# Editing a minibinder against PraB

Our target was PraB, the protein activator of alkane oxidation, with this sequence: MIKTLSFAAAAFATVAMASPSFAQSFSPSSGSVSGSGSVTLSQTVSATCNVSVTASPLSATSAPIPTRSITPGSITCLAVAPTGAWGAAVVPGSTTSIALTIGANTVANDPCYGTVVVAWNNATNTATFNNNALPPINPTGRNCTIVRGSIRIPGLQIL

Our minibinder started out as: SRRMEALFQKSKRRLAEALLTGDMAALIAVFAEAFAAYEQILEDEQGTEGITEEEFNEMFEPFMDAVYASILEDLRNQ

Predicted structure:
């Protein structure tokens, strides 16, 4: 009696489990990347500032941003300072979004900090802001809004 | 106006001092107080009805740019 159980598809079980079990991933997934760009930040006072970041160390899904600066642009940016620990992460299921944890204090002296999901473009290595709101650190404060802007991070992709 | 010129000279002095010392808190105070004073002078002299927050900021930025430029010009002429 010959059983066709050799088709038991044991191989199929392993192949099925090997489908993209890795949600979105940074490329590179180690080392560091640096980026720069410009954003328009608004909280009572509005300013267009240059931003520079270094994300290090990269992992497959996240990276801290230990080095960041906010500079003129607008002269008002002399009084803008980053708040909190910054970082980036992939958005599961998306190669066209990136999660950014960022914050700032402005001349309104009502610092904000939080996570926003913004548009990401692999072809240009660019994160693009459109009216993204950061919550105030003080619960009675006002949001900061990143009205527009972009940060280009050459070499970074989300696969 | 005379009030706006007075604000310009005050802001110039304060900004130059804050930049020299590198005191971030002083720098924030210069901009915050200049912004509030500029708004008050504009309200008193012209009114601000119909001016959005973004439009008001677009008026304030050139004012502070001129303050900073004046500081730099003084330094070049020393």
């Amino acid at each position: 009696m010959i059983k066709t159980l050799s088709f038991a598809a044991a191989a199929f079980a392993t192949v099925a489990m090997a489908s993209p079990s890795f949600a979105q991933s940074f490329s590179p997934s180690s080392g560091s990347v640096s980026g720069s760009g410009s954003v328009t930040l608004s909280q009572t006072v509005s300013a267009t500032c240059n931003v520079s970041v270094t994300a290090s160390p990269l992992s497959a899904t996240s990276a801290p941003i230990p080095t960041r600066s906010i500079t003129p642009g607008s002269i008002t940016c002399l009084a803008v300072a980053p708040t909190g620990a910054w970082g980036a992460a992939v958005v599961p299921g998306s190669t066209t979004s990136i999660a950014l944890t960022i914050g700032a204090n402005t001349v309104a002296n009502d610092p904000c900090y939080g996570t926003v999901v913004v548009a990401w473009n692999n072809a240009t290595n660019t994160a693009t802001f459109n009216n993204n709101a950061l919550p105030p650190i003080n619960p009675t404060g006002r949001n900061c809004t990143i009205v527009r802007g972009s940060i280009r991070i050459p070499g970074l992709q989300i696969l | 106006s005379r009030r706006m010129e007075a604000l310009f000279q005050k802001s110039k002095r304060r900004l130059a001092e804050a930049l020299l010392t590198g005191d971030m808190a002083a720098l924030i105070a210069v901009f915050a107080e200049a912004f509030a004073a500029y708004e008050q002078i504009l309200e008193d002299e012209q009114g601000t009805e119909g001016i959005t927050e973004e439009e008001f900021n677009e008026m304030f930025e050139p004012f502070m740019d001129a303050v900073y430029a004046s500081i730099l010009e003084d330094l070049r002429n020393q």

Every structure and every change in binding you will hear about was computed, and none was measured in a lab.

## Glutamate 61 to lysine

We began on the binder's third helix with a charge reversal, glutamate 61 to lysine. The starting design could not be placed reliably on the target, so I can't tell you what Glu61 touched. With the lysine introduced, what we got was a decline in predicted binding. The placement stayed uncertain, leaving no contacts to explain why, and the start remained the running best.

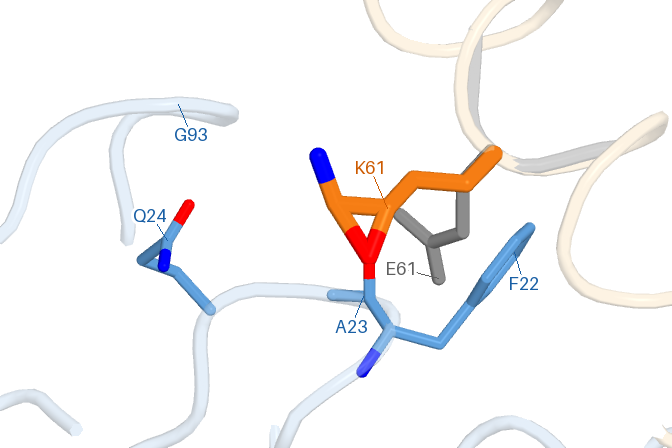
Glutamate 61 to lysine, with the old binder laid onto the new pose, the old side chain in gray, the new one in orange, and target Phe22, Ala23, Gln24 and Gly93 in blue. Throughout, dashed lines are the polar contacts of just the one model drawn; some don't hold up in repeat predictions, and the text doesn't count them.

## Phenylalanine 35 to glutamate

Over on the second helix, phenylalanine 35 to glutamate replaced an aromatic ring, its partners unknown, with an acid. That left the binder's predicted hold looser than in the running best. No dependable pose emerged, so I can only suggest that losing the ring or adding a charge was costly.

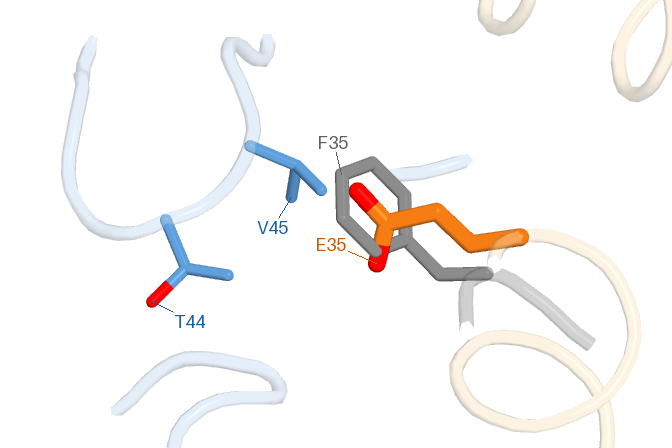
Phenylalanine 35 to glutamate, shown with target Thr44 and Val45.

## Phenylalanine 31 to tyrosine

One turn back along that helix, phenylalanine 31 to tyrosine added just a hydroxyl to a ring whose contacts were equally unclear. The verdict on predicted binding: worsened. Perhaps the position disliked a polar group, though this design had no settled pose in which to check.

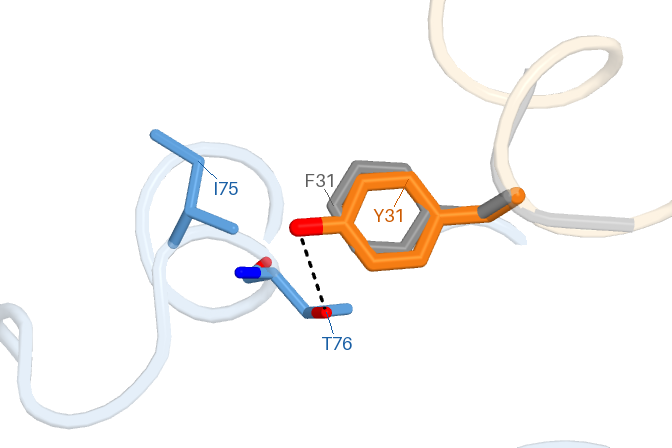
Phenylalanine 31 to tyrosine near target Ile75 and Thr76, with the old binder laid onto the new pose.

## Glutamate 54 to aspartate

Glutamate 54 to aspartate shortened a side chain on the third helix, again with no established target partner. The aspartate form was predicted to grip about as tightly as the running best. Its placement was still doubtful. Keeping the negative charge may have made the swap unimportant, and it was not carried forward.

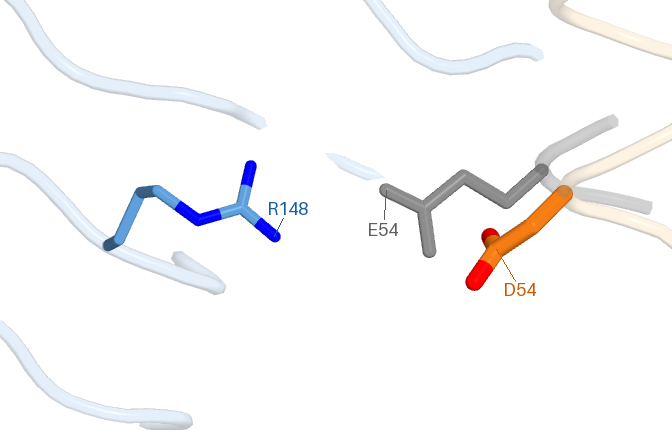
Glutamate 54 to aspartate, shown with target Arg148.

## Glutamate 61 to tyrosine

We then returned to the binder's Glu61, its contacts still unresolved. Glutamate 61 to tyrosine exchanged the flexible acid for a bulky, neutral ring. In the prediction, that change seemed to hurt. There was no trustworthy interface to inspect, but with lysine also falling short, the acid itself may have mattered.

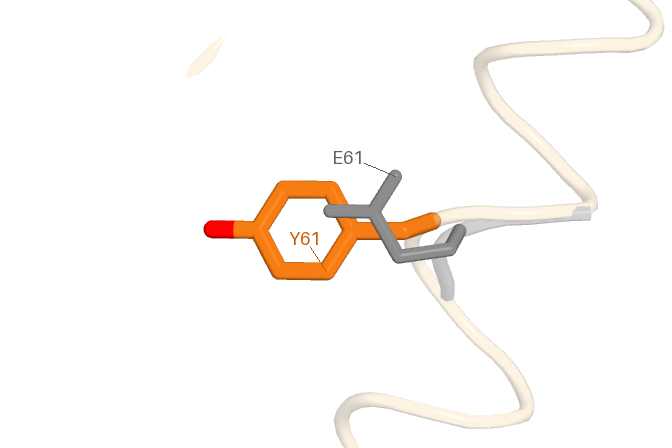
Glutamate 61 to tyrosine, with the old binder laid onto the new pose and no target residue near enough to draw.

## Methionine 64 to tyrosine

Methionine 64 to tyrosine altered another third-helix residue that had no assignable contacts. Relative to the running best, this design was expected to bind worse. A rigid ring might fit less easily than a pliable methionine, but without a reliable pose that was only a guess.

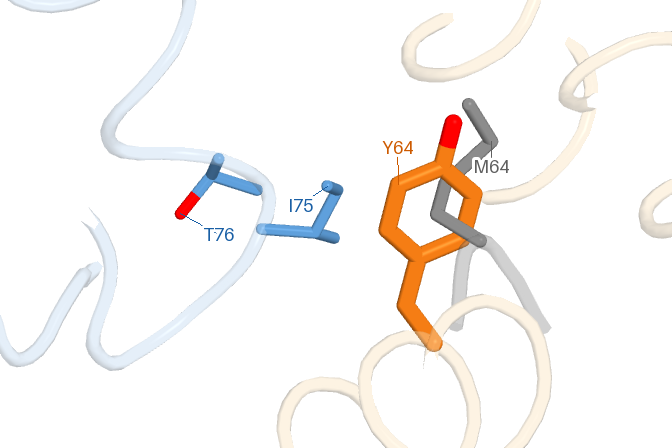
Methionine 64 to tyrosine, shown with target Ile75 and Thr76.

## Asparagine 57 to valine

Asparagine 57 to valine, also on the third helix, put a branched hydrocarbon in place of an amide whose partners we couldn't see. Bringing in the valine gave us a drop in computed binding. The pose remained unsettled. Valine's side chain cannot form hydrogen bonds, which was one possible reason.

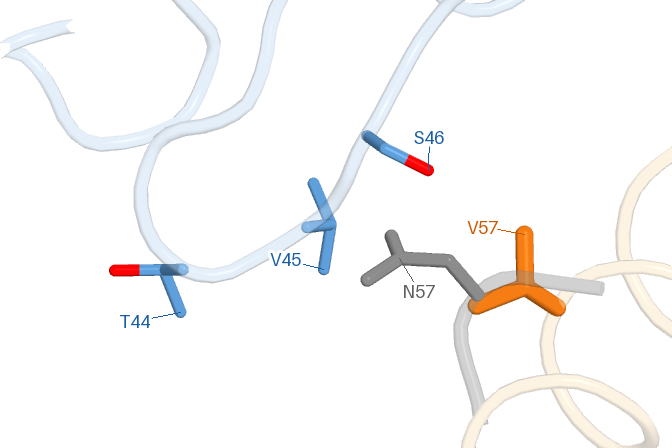
Asparagine 57 to valine, shown with target Thr44, Val45 and Ser46.

## Phenylalanine 31 to lysine

Still working from the starting design, with its undefined interface, we came to phenylalanine 31 to lysine on the second helix. This left the modelled hold on the target looser, and the placement no clearer. Tyrosine and lysine both added polarity here, so a preference for a nonpolar side chain looked plausible.

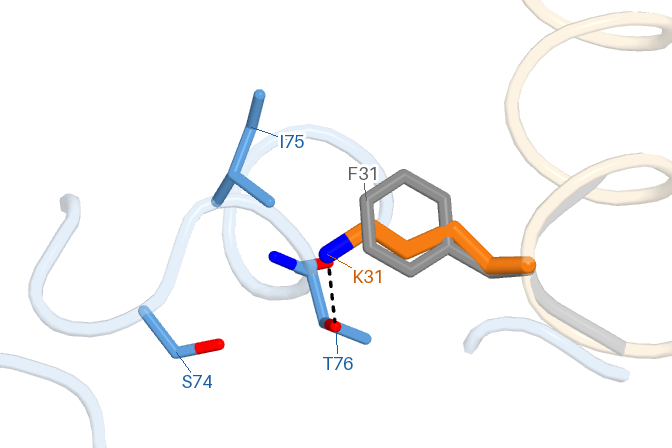
Phenylalanine 31 to lysine near target Ser74, Ile75 and Thr76, with the old binder laid onto the new pose.

## Isoleucine 28 to proline

Isoleucine 28 to proline came early in the second helix, where the old side chain had no contacts we could trust. The verdict on predicted binding: greatly improved. This became the running best.

Now the binder had a well-defined pose, with its Pro28 resting against target Ala79. Proline restricts the backbone and is often tolerated near the start of a helix, so it may have helped position this helix against the target. The small contact with Ala79 hardly explained so large a gain by itself.

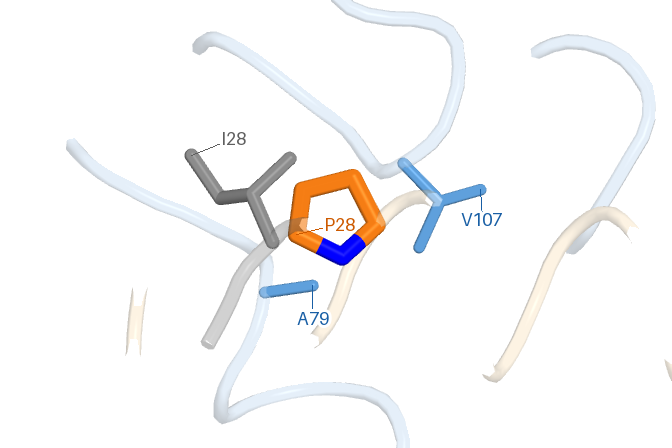
Isoleucine 28 to proline, shown with target Ala79 and Val107.

## Alanine 32 to valine

With Pro28 carried forward, alanine 32 to valine enlarged a second-helix residue that had made no consistent contact with the target. The valine form was predicted to grip more tightly, and it became the running best.

Val32 packed against target Val107, suggesting that the extra methyl groups bridged a gap that alanine could not. Elsewhere, the binder's Glu61 gained a hydrogen bond to target Ser74 and lost one to the backbone of Ala47, so the benefit may not have been entirely local.

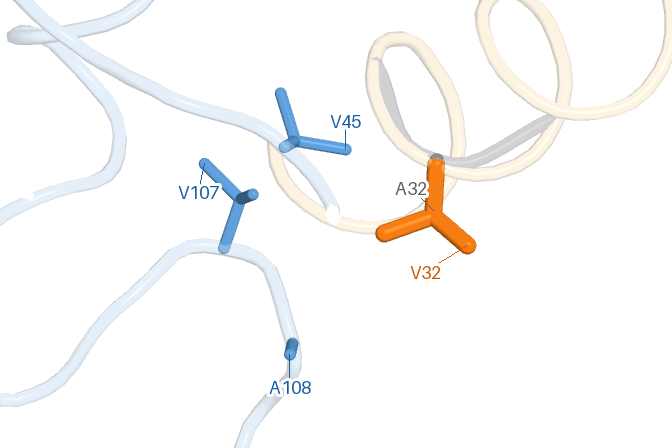
Alanine 32 to valine, shown with target Val45, Val107 and Ala108.

## Glutamate 53 to aspartate

Building on Pro28 and Val32, the next design changed glutamate 53 to aspartate on the third helix. Glu53 had leaned against Thr44, in a target loop, and hydrogen-bonded to its backbone. The change seemed to do next to nothing for predicted binding, and it was not kept. The shorter Asp53 made no lasting target contact, so those interactions had probably contributed little.

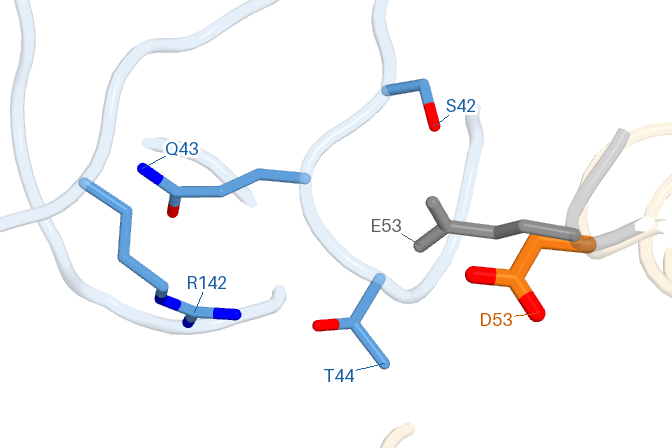
Glutamate 53 to aspartate, shown with target Ser42, Gln43, Thr44 and Arg142.

## Glutamate 61 to aspartate

Now consider the same shortening further along the helix, glutamate 61 to aspartate. Glu61 had hydrogen-bonded to target Ser46, Thr48 and Ser74 and to the backbone of Thr48, while lying against Ser46 and Ala47. Relative to the running best, this design was expected to bind far worse.

Asp61 merely rested on Ser74, with the hydrogen bonds gone. The binder's Asn57 also lost its packing against target Val45 and its bonds to the backbone of Thr44 and Ser46, though the binder's Val32 picked up target Ala108. Since the charge was unchanged, the likely problem was reach: aspartate seemed too short to sustain that polar network.

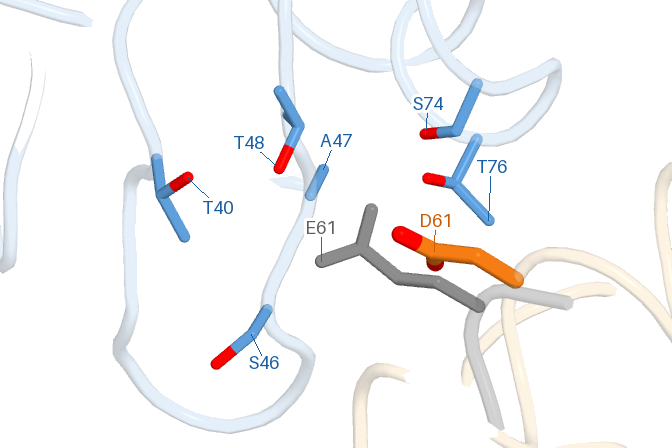
Glutamate 61 to aspartate, shown with target Ser46, Ala47, Thr48 and Ser74.

## Phenylalanine 31 to aspartate

Phenylalanine 31 to aspartate took us back to the second helix. In the running best, the ring had nestled among target Ile75, Thr76, Ala79 and Val107. With aspartate introduced, what we got was a steep decline in predicted binding.

The binder could no longer be placed with confidence. A small, charged group was presumably a poor match for that largely nonpolar patch, in keeping with the earlier results for tyrosine and lysine.

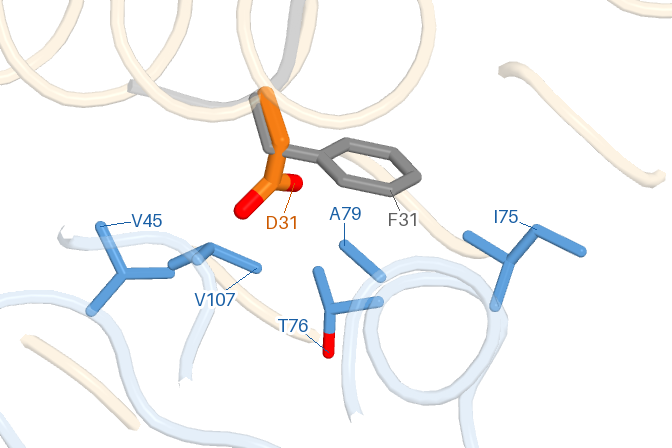
Phenylalanine 31 to aspartate, with the variant laid onto the earlier design's pose beside target Val45, Ile75, Thr76, Ala79 and Val107.

## Glutamate 54 to valine

Glutamate 54 to valine removed a third-helix acid that had formed a salt bridge with Arg148, on a target strand. This left the predicted hold about where it was, and the running best stayed unchanged.

Val54 lay against target Val147 instead. The binder's Glu53 gained a salt bridge to target Arg142, and its Glu61 gained packing against Thr48, while its Asn57 lost contact with Val45 and its hydrogen bonds to Ser46. Those gains and losses may have roughly cancelled.

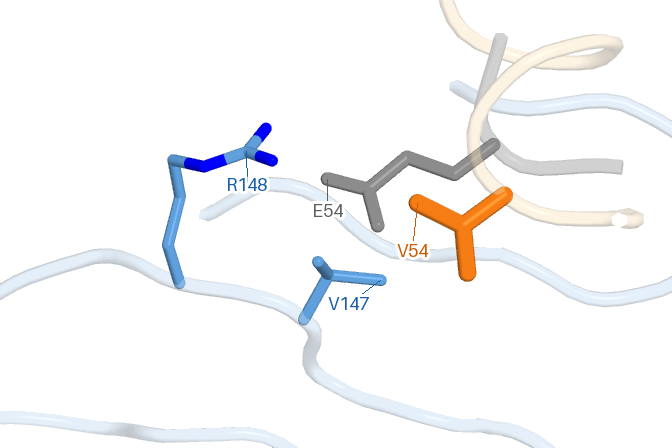
Glutamate 54 to valine, shown with target Val147 and Arg148.

## Leucine 27 to tryptophan

Leucine 27 to tryptophan put a much larger side chain on the second helix, where the leucine had sat against Leu78 in a target helix. The verdict on computed binding: sharply worsened. With no dependable pose left, there were no new contacts to read. Both residues are hydrophobic, so I would suspect that the broad tryptophan ring was the wrong size or shape for the space.

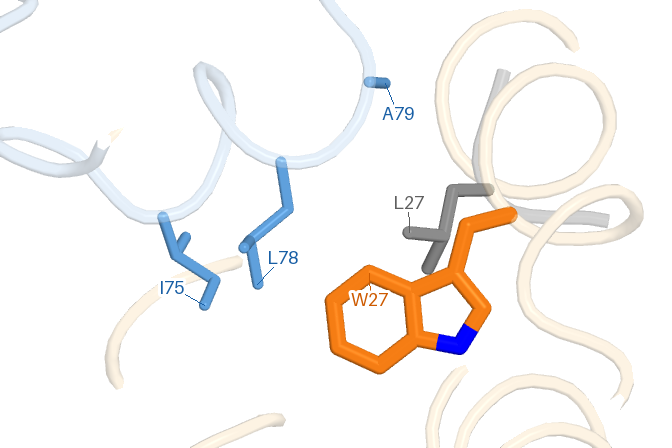
Leucine 27 to tryptophan, shown with target Ile75, Leu78 and Ala79.

## Phenylalanine 35 to proline

Phenylalanine 35 to proline replaced a second-helix ring that, in the running best, had covered target Thr44 and Val45. The proline form was predicted to grip far less tightly, and the defined pose disappeared.

Position 35 lay deeper into the helix than position 28, and there proline's missing backbone hydrogen could disrupt the helical bonding. Losing the ring probably added to the cost, as it may have with glutamate.

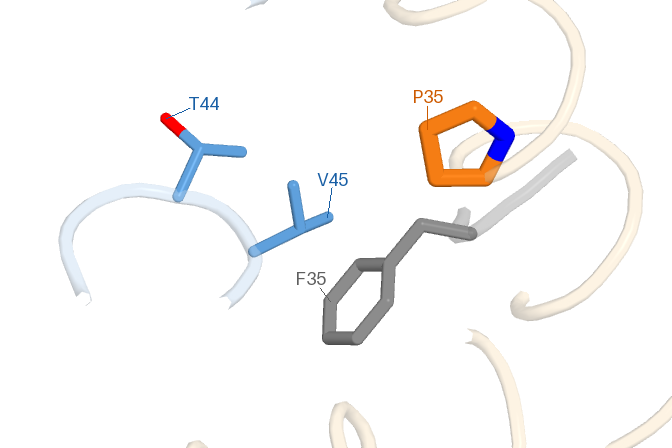
Phenylalanine 35 to proline, shown with target Thr44 and Val45.

## Phenylalanine 35 to histidine

Phenylalanine 35 to histidine placed a smaller, more polar ring at that same spot, where the phenylalanine had touched target Thr44 and Val45. This change seemed to help predicted binding, and the design became the running best.

His35 kept the packing against both residues and added a hydrogen bond to the backbone of Thr44, although the binder's Asn57 gave up its bond to the side chain of target Ser46. Histidine plausibly suited this loop by offering a flat ring and a hydrogen-bonding group together, which phenylalanine, glutamate and proline did not.

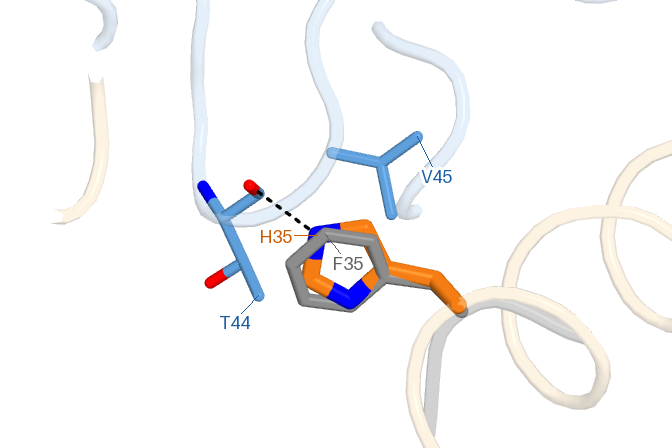
Phenylalanine 35 to histidine, shown with target Thr44 and Val45.

## Isoleucine 28 to proline, alanine 32 to valine and phenylalanine 35 to histidine together

The best design overall carried these three edits and was predicted to bind far better than the start. Its sequence was: SRRMEALFQKSKRRLAEALLTGDMAALPAVFVEAHAAYEQILEDEQGTEGITEEEFNEMFEPFMDAVYASILEDLRNQ

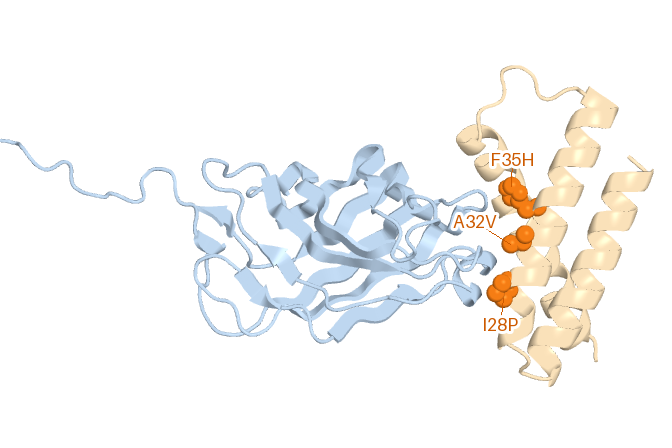
The whole final complex, with the target in pale blue, the binder in pale orange and the side chains that differ from the start as orange spheres.

So what did PraB want from a binder? On the second helix, the predictions favored well-fitted nonpolar side chains: Leu27 against target Leu78, Pro28 against Ala79, Phe31 among Ile75, Thr76, Ala79 and Val107, and Val32 against Val107. At position 35, they favored a ring that could also hydrogen-bond to the target's Thr44 backbone.

On the third helix, they favored a glutamate at 61, long enough to reach target Ser46, Thr48 and Ser74, and asparagine over valine at 57, where it bonded to the target loop's backbone. Positions 53 and 54 were more forgiving. The binder's Glu58, Phe60, Asp65 and Tyr68 also met the target, but were never varied.

As for what to avoid, the predictions went against added polarity or charge at 31, tryptophan's bulk at 27, proline or glutamate at 35, tyrosine at 64, and every replacement tried for Glu61, even an acid just one carbon shorter.